# Reading the interface of a minibinder for phosphoribosyl-ATP pyrophosphohydrolase

The target is phosphoribosyl-ATP pyrophosphohydrolase from Bacillales, an enzyme of histidine biosynthesis.

Target sequence: MNLTELTEQIEQWAKERNLDTADPNKQMLKLGEEFGELCQGMAKDNMDQVIDSIGDMFVVMTILSRQLGINIECCVLDAYNEIKDRKGKMVNGVFVKESDLA

Its site is mostly helical. Hydrophobic M28, L29, F35, C39, M42 and A43 lie among charged K26, K30, E33, E37 and K44, while G32 and G36 leave room for close approach.

The starting binder has 75 residues and three helices: DVNIQGLRQAQLDFNKKLYAYLKSAGDKPEVLAVIKDYVEALEENPNISREKFIELVDDFLDDFEEATKDYPTAQ

Here is the predicted structure of the unmutated complex.
Amino acid sequence: MNLTELTEQIEQWAKERNLDTADPNKQMLKLGEEFGELCQGMAKDNMDQVIDSIGDMFVVMTILSRQLGINIECCVLDAYNEIKDRKGKMVNGVFVKESDLA
Amino acid sequence: DVNIQGLRQAQLDFNKKLYAYLKSAGDKPEVLAVIKDYVEALEENPNISREKFIELVDDFLDDFEEATKDYPTAQ
């Protein structure tokens, strides 16, 4: 199953549970929780937790996008278009875009 | 090697902004209190050890899960 099909399945799963029309502020809380789990997984060096947290964040963002009337694939396309020609370099292990280099 | 101070700072920065937003949006006081207590715990530990960071996150996640158990959210 490709990512587009997974996204459609997540959206259908949410629709069946009335999550697609639920309060996006509650979904924002879930996103915060998953980010905490990701940070904890990294701190523990627990790759199962890291993998699960990354997947869960995608599920949460897919549902949040639907709640806001936004297409998640369009969000990702816009983000990719912004970075595809971005120049910069690694500084202390972090990619720093050229406009932030001073 | 994992940058614990960086993870602490990321959690602090994110949850401060989340708290401010959710407070303005009128979320329930119990949830806001859990996030605020977490932010304060991180602020009180500016040179946090790996073990203390894991403990603080674990406490936050437990309290958060309890405070939001009736919310209609994914997982």
């Amino acid at each position: 199953m490709n990512l587009t099909e997974l996204t459609e399945q997540i959206e259908q799963w949410a629709k069946e549970r009335n999550l697609d029309t639920a309060d996006p502020n509650k979904q924002m809380l879930k996103l915060g929780e998953e980010f905490g789990e990701l940070c904890q997984g990294m701190a523990k060096d627990n790759m199962d937790q890291v993998i699960d947290s990354i997947g869960d964040m995608f599920v949460v963002m897919t549902i949040l996008s639907r709640q806001l009337g936004i297409n998640i694939e369009c969000c990702v396309l816009d983000a990719y278009n912004e970075i595809k020609d971005r120049k910069g370099k690694m500084v202390n292990g972090v990619f720093v875009k050229e406009s932030d280099l001073a | 090697d994992v940058n614990i101070q960086g993870l602490r700072q990321a959690q602090l920065d994110f949850n401060k902004k989340l708290y401010a937003y959710l407070k303005s949006a009128g979320d329930k006081p119990e949830v806001l209190a859990v996030i605020k207590d977490y932010v304060e715990a991180l602020e009180e530990n500016p040179n946090i050890s790996r073990e203390k960071f894991i403990e603080l996150v674990d406490d936050f996640l437990d309290d958060f899960e309890e405070a939001t158990k009736d919310y209609p959210t994914a997982q």

All structures and effects on binding here are computed, and none has been tested experimentally. Each mutant is made from the best design so far and compared with it, and its edits carry forward only if it scores above that design.

## Q11W

What happens when binder Q11, in helix 1, becomes tryptophan?

Prediction: The mutant scores below the start. Glutamine rests against target C39. Tryptophan may be too bulky here, but the mutant cannot be placed reliably, so its contacts are unknown.

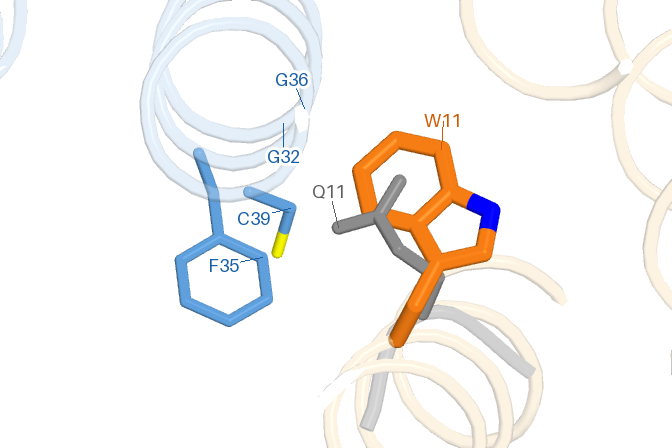
Q11W near target G32, F35, G36 and C39, with the old side chain gray, the new one orange and target residues blue. Dashes in these pictures mark polar contacts in a single prediction; only those that persist from model to model count as bonds in the text.

## L22R and D58L

How does the binder fare with L22R in helix 1 and D58L in helix 3?

Prediction: It scores far below the start. Originally, L22 lies against target L29, and D58 grazes target Q40. Charge beside a hydrophobic residue could be costly, but the modeled arrangement is uncertain and neither edit is isolated.

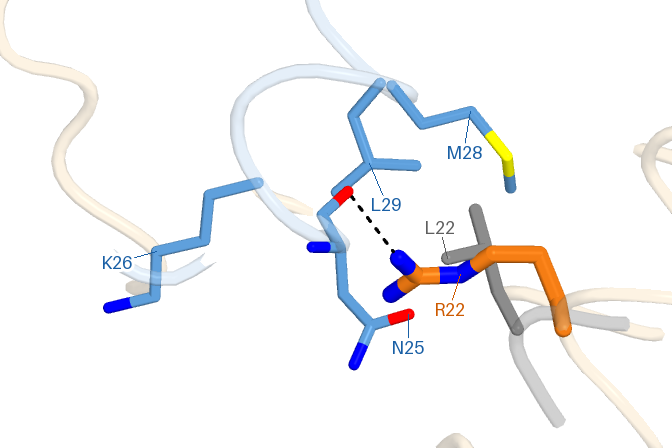
L22R near target N25, K26, M28 and L29.

## L22A

What if binder L22 shrinks to alanine?

Prediction: This mutant scores far above the start, and L22A carries forward. Alanine only brushes target L29, which also loses contact with binder V31 and Y71. However, binder L18, Y21 and A25 gain contacts with target L29, M28 and N25, respectively. A smaller side chain may let helix 1 settle closer.

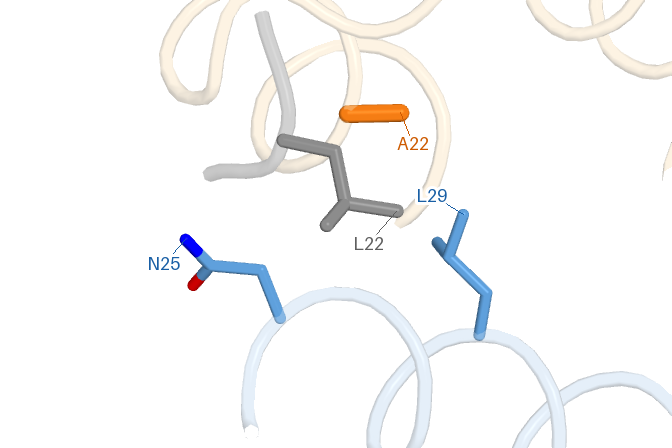
L22A near target N25 and L29.

## R50L

What follows from replacing binder R50, in helix 3, with leucine?

Prediction: The result is about level with the best design so far. Hydrogen bonds to the backbone of target A43 and K44 give way to nonpolar contact with A43. New links from binder D58 to target Q40 and K44 may compensate.

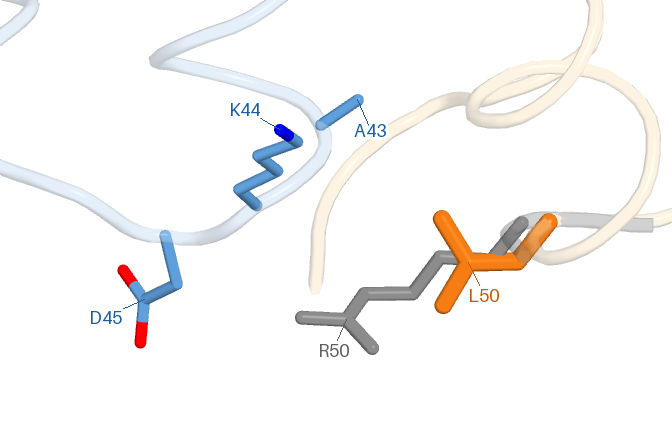
R50L near target A43, K44 and D45.

## E65K

Suppose E65K reverses a charge in binder helix 3: which way does the design move?

Prediction: It scores above the best design so far, so E65K joins L22A. Glutamate scarcely reaches target E33, whereas lysine lies along it and forms a salt bridge with target E37. Positive charge probably suits this acidic patch. Binder D58 also gains a hydrogen bond to target Q40 and a salt bridge with target K44.

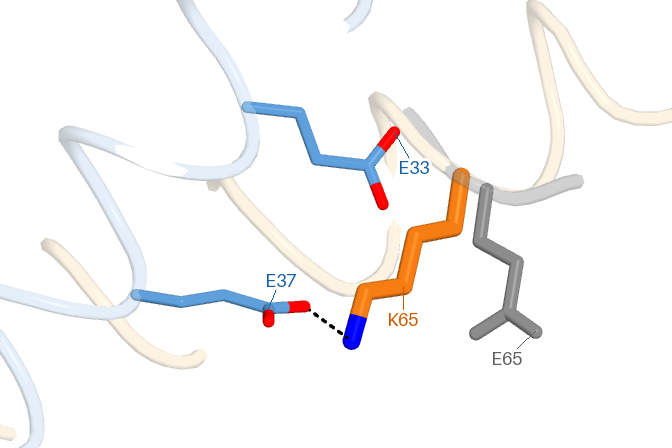
E65K near target E33 and E37.

## F14L

What does trading a ring for a branched chain, F14L, do in binder helix 1?

Prediction: The mutant roughly ties the best design so far. Phenylalanine covers target G32 and F35, while leucine keeps only F35. Added contacts, from binder A10 to target F35 and binder A22 to target L29, may offset the loss.

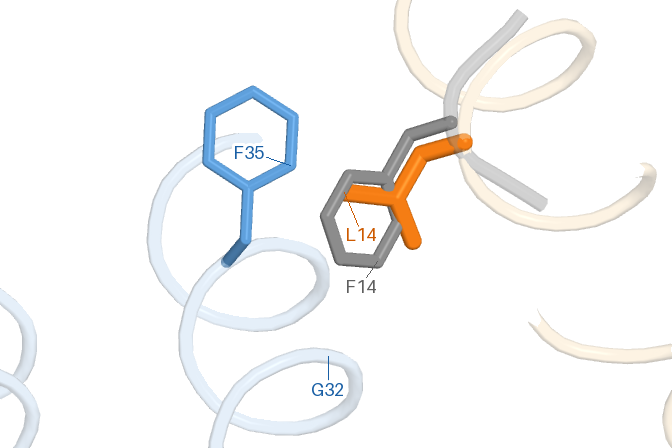
F14L near target G32 and F35.

## D27F and T73L

How do two hydrophobic edits in binder loops, D27F and T73L, fare?

Prediction: Together they score far below the best design so far. F27 meets target N25, K26 and L29 but gives up aspartate's salt bridge with K26. L73 retains threonine's contacts with target K26 and K30, while binder L18 loses target L29. The missing bridge may matter, though either edit could be responsible.

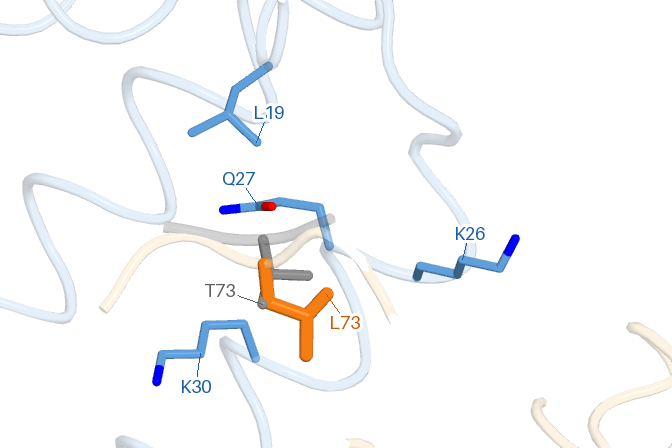
T73L near target L19, K26, Q27 and K30.

## Q11L and L18R

What about pairing Q11L and L18R in binder helix 1?

Prediction: The pair lands far below the best design so far. L11 keeps target C39 and adds F35. R18 still contacts target L29, now hydrogen bonding to its backbone and reaching G32, but binder D58 loses its polar links. Burying arginine's charge may cost more than the added contacts repay, although Q11L could contribute.

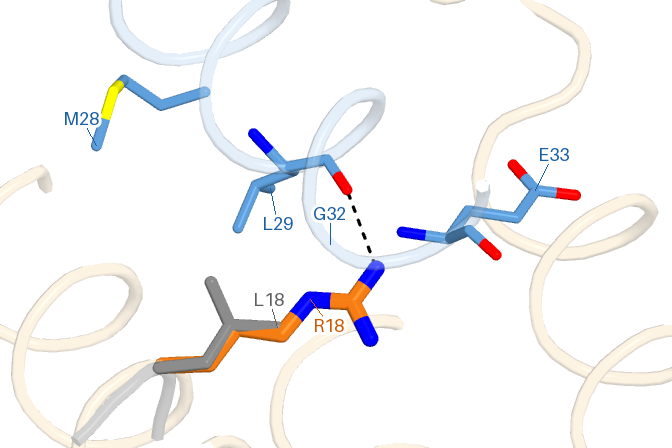
L18R near target M28, L29, G32 and E33.

## Y21Q and I35L

Where do Y21Q in helix 1 and I35L in helix 2 take the binder?

Prediction: This mutant scores above the best design so far, and both edits are kept. Glutamine preserves tyrosine's hydrogen bond to target N25 and contact with M28. L35 skims target L29, where isoleucine has no lasting contact. Binder A10, L18 and F53 gain target F35, M28 and C39, respectively, suggesting a better overall fit that cannot be assigned to either edit.

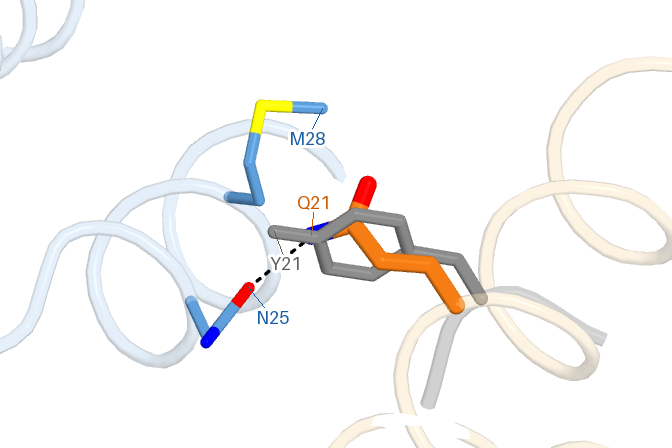
Y21Q near target N25 and M28.

## D27E

What comes of lengthening binder loop residue D27 to glutamate?

Prediction: It scores about the same as the best design so far. The salt bridge with target K26 survives, and contact with target L29 is added. Charge seems more important here than length.

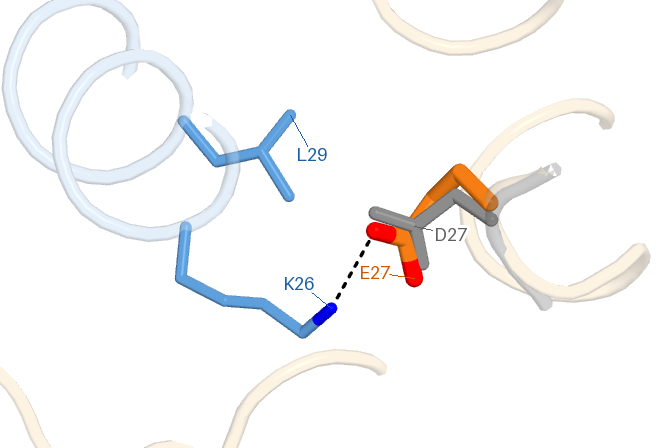
D27E near target K26 and L29.

## A10P

How does binder helix 1 respond to A10P?

Prediction: Little changes relative to the best design so far. Proline touches target F35 as alanine does, though binder I4 and A74 lose target A43 and W13. Proline often disrupts helices, and the contacts do not explain this tolerance.

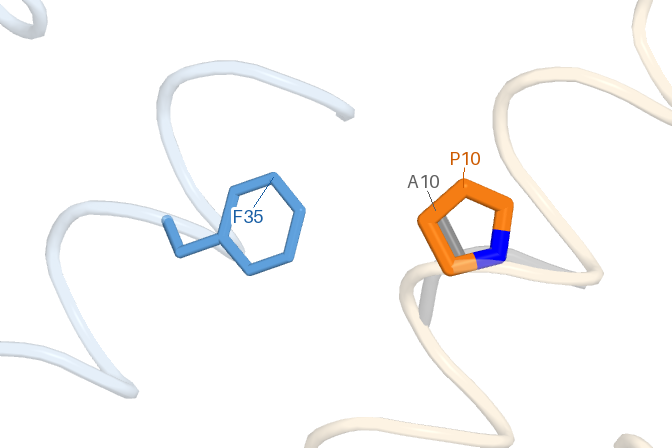
A10P near target F35.

## I54Q and Y71R

What if the binder takes I54Q in helix 3 and Y71R in its tail?

Prediction: The combination scores below the best design so far. Isoleucine rests against target A43 and K44; glutamine keeps K44 and hydrogen bonds to the A43 backbone. R71 loses tyrosine's hold on target K26 and L29, and binder T73 and A74 also lose contacts. A loosened tail is plausible, but the edits' effects cannot be separated.

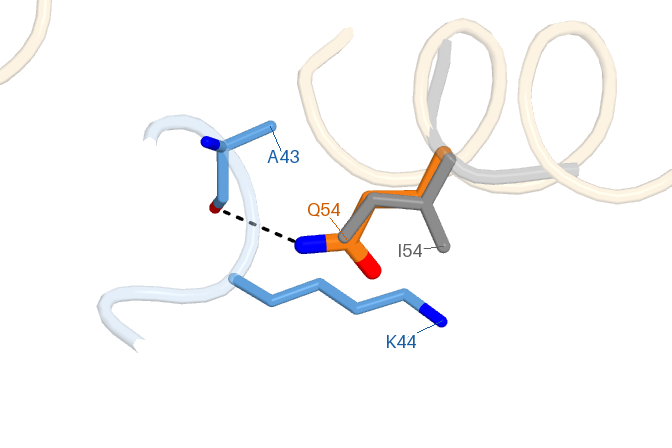
I54Q near target A43 and K44.

## Q11R and F64E

How does the binder handle two new charges, Q11R in helix 1 and F64E in helix 3?

Prediction: It falls far below the best design so far. R11 keeps target C39, adds F35 and G36, and hydrogen bonds to the G32 backbone. E64 loses phenylalanine's contact with target L29 and puts negative charge beside target E33. Repulsion and lost hydrophobic cover are plausible costs, though R11 may share the blame.

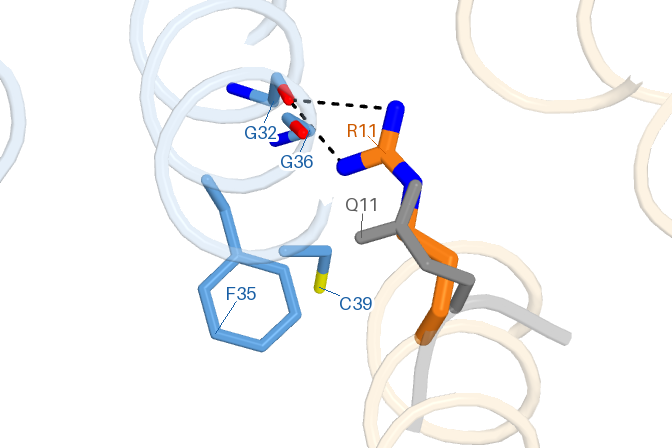
Q11R near target G32, F35, G36 and C39.

## D58E and K65R

What do the charge-preserving edits D58E and K65R do in binder helix 3?

Prediction: They score on a par with the best design so far. E58 gives up aspartate's bonds to target Q40 and K44, merely grazing Q40. R65 forms salt bridges with both target E33 and E37, where lysine bridges only E37. Gain and loss may cancel.

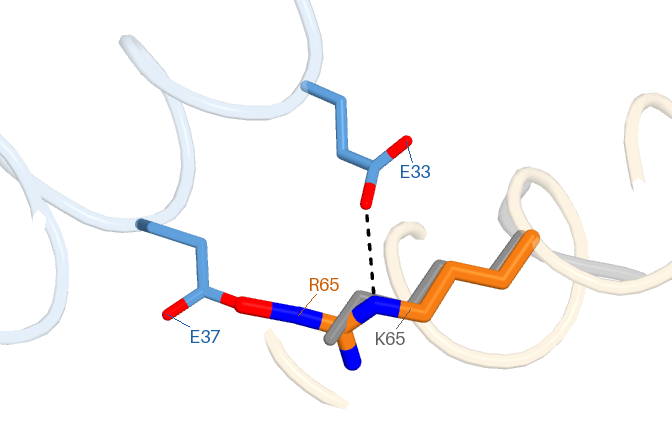
K65R near target E33 and E37.

## L61I

What is the effect of moving a side-chain branch with L61I in binder helix 3?

Prediction: The mutant stays about even with the best design so far. Isoleucine loses target E33 but keeps G36, E37 and Q40, apparently covering enough of the same surface.

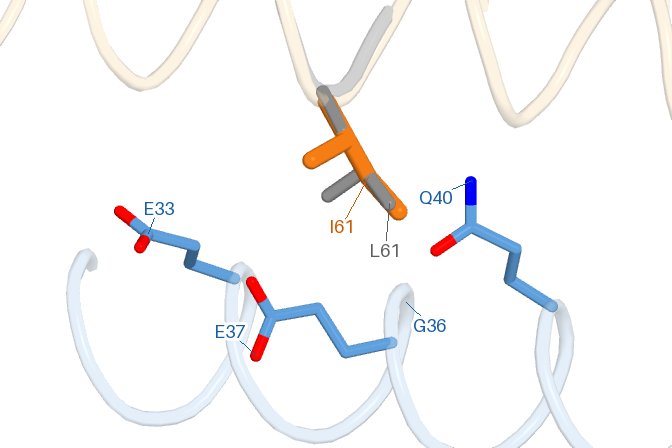
L61I near target E33, G36, E37 and Q40.

## I54L and A74P

Where does the binder stand with I54L in helix 3 and A74P in its tail?

Prediction: It scores close to the best design so far. L54 retains target A43 and K44. P74 keeps target W13, adds V59 and I63, and makes a backbone hydrogen bond to target K30. Losses may balance this, as binder D58 loses its bridge to target K44 and binder Q75 leaves target D56.

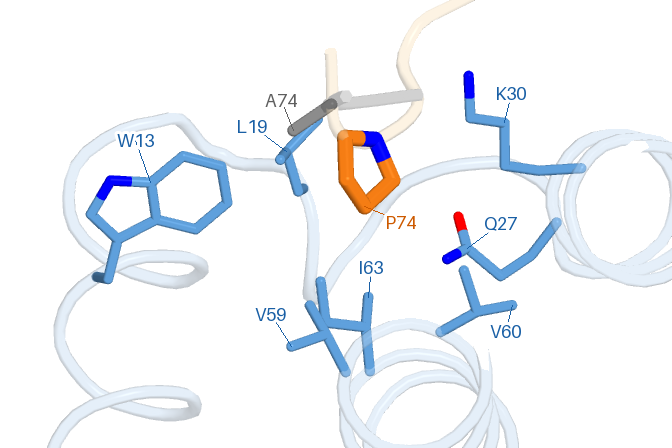
A74P near target W13, L19, Q27, K30, V59, V60 and I63.

## The design with Y21Q, L22A, I35L and E65K

The best design overall carries these four edits and is predicted to score far above the start.

Final sequence: DVNIQGLRQAQLDFNKKLYAQAKSAGDKPEVLAVLKDYVEALEENPNISREKFIELVDDFLDDFKEATKDYPTAQ

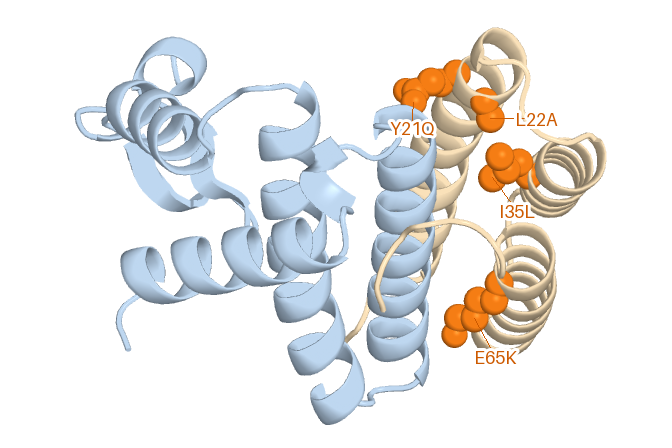
The final complex, with the target pale blue, the binder pale orange and side chains that differ from the start as orange spheres.

What does this target want? The predictions favor hydrophobic cover along the target's helical face: binder L7, F14 and L18 from helix 1, and F53, I54, L61 and F64 from helix 3, with Y71 in the tail. Similar hydrophobic residues are tolerated at binder positions 14, 54 and 61. Position 22 does best with small alanine, and Q21 with L35 is favored as a pair.

Around that core, the predictions favor complementary charges: an acid at binder position 27 for target K26, and a base at 65 for target E33 and E37. They disfavor tryptophan at binder position 11. Paired edits also suggest, less firmly, avoiding arginine at 18, 22 or 71, an acid at 64, and loss of the acid at 27. Extra contacts alone do not ensure stronger predicted binding.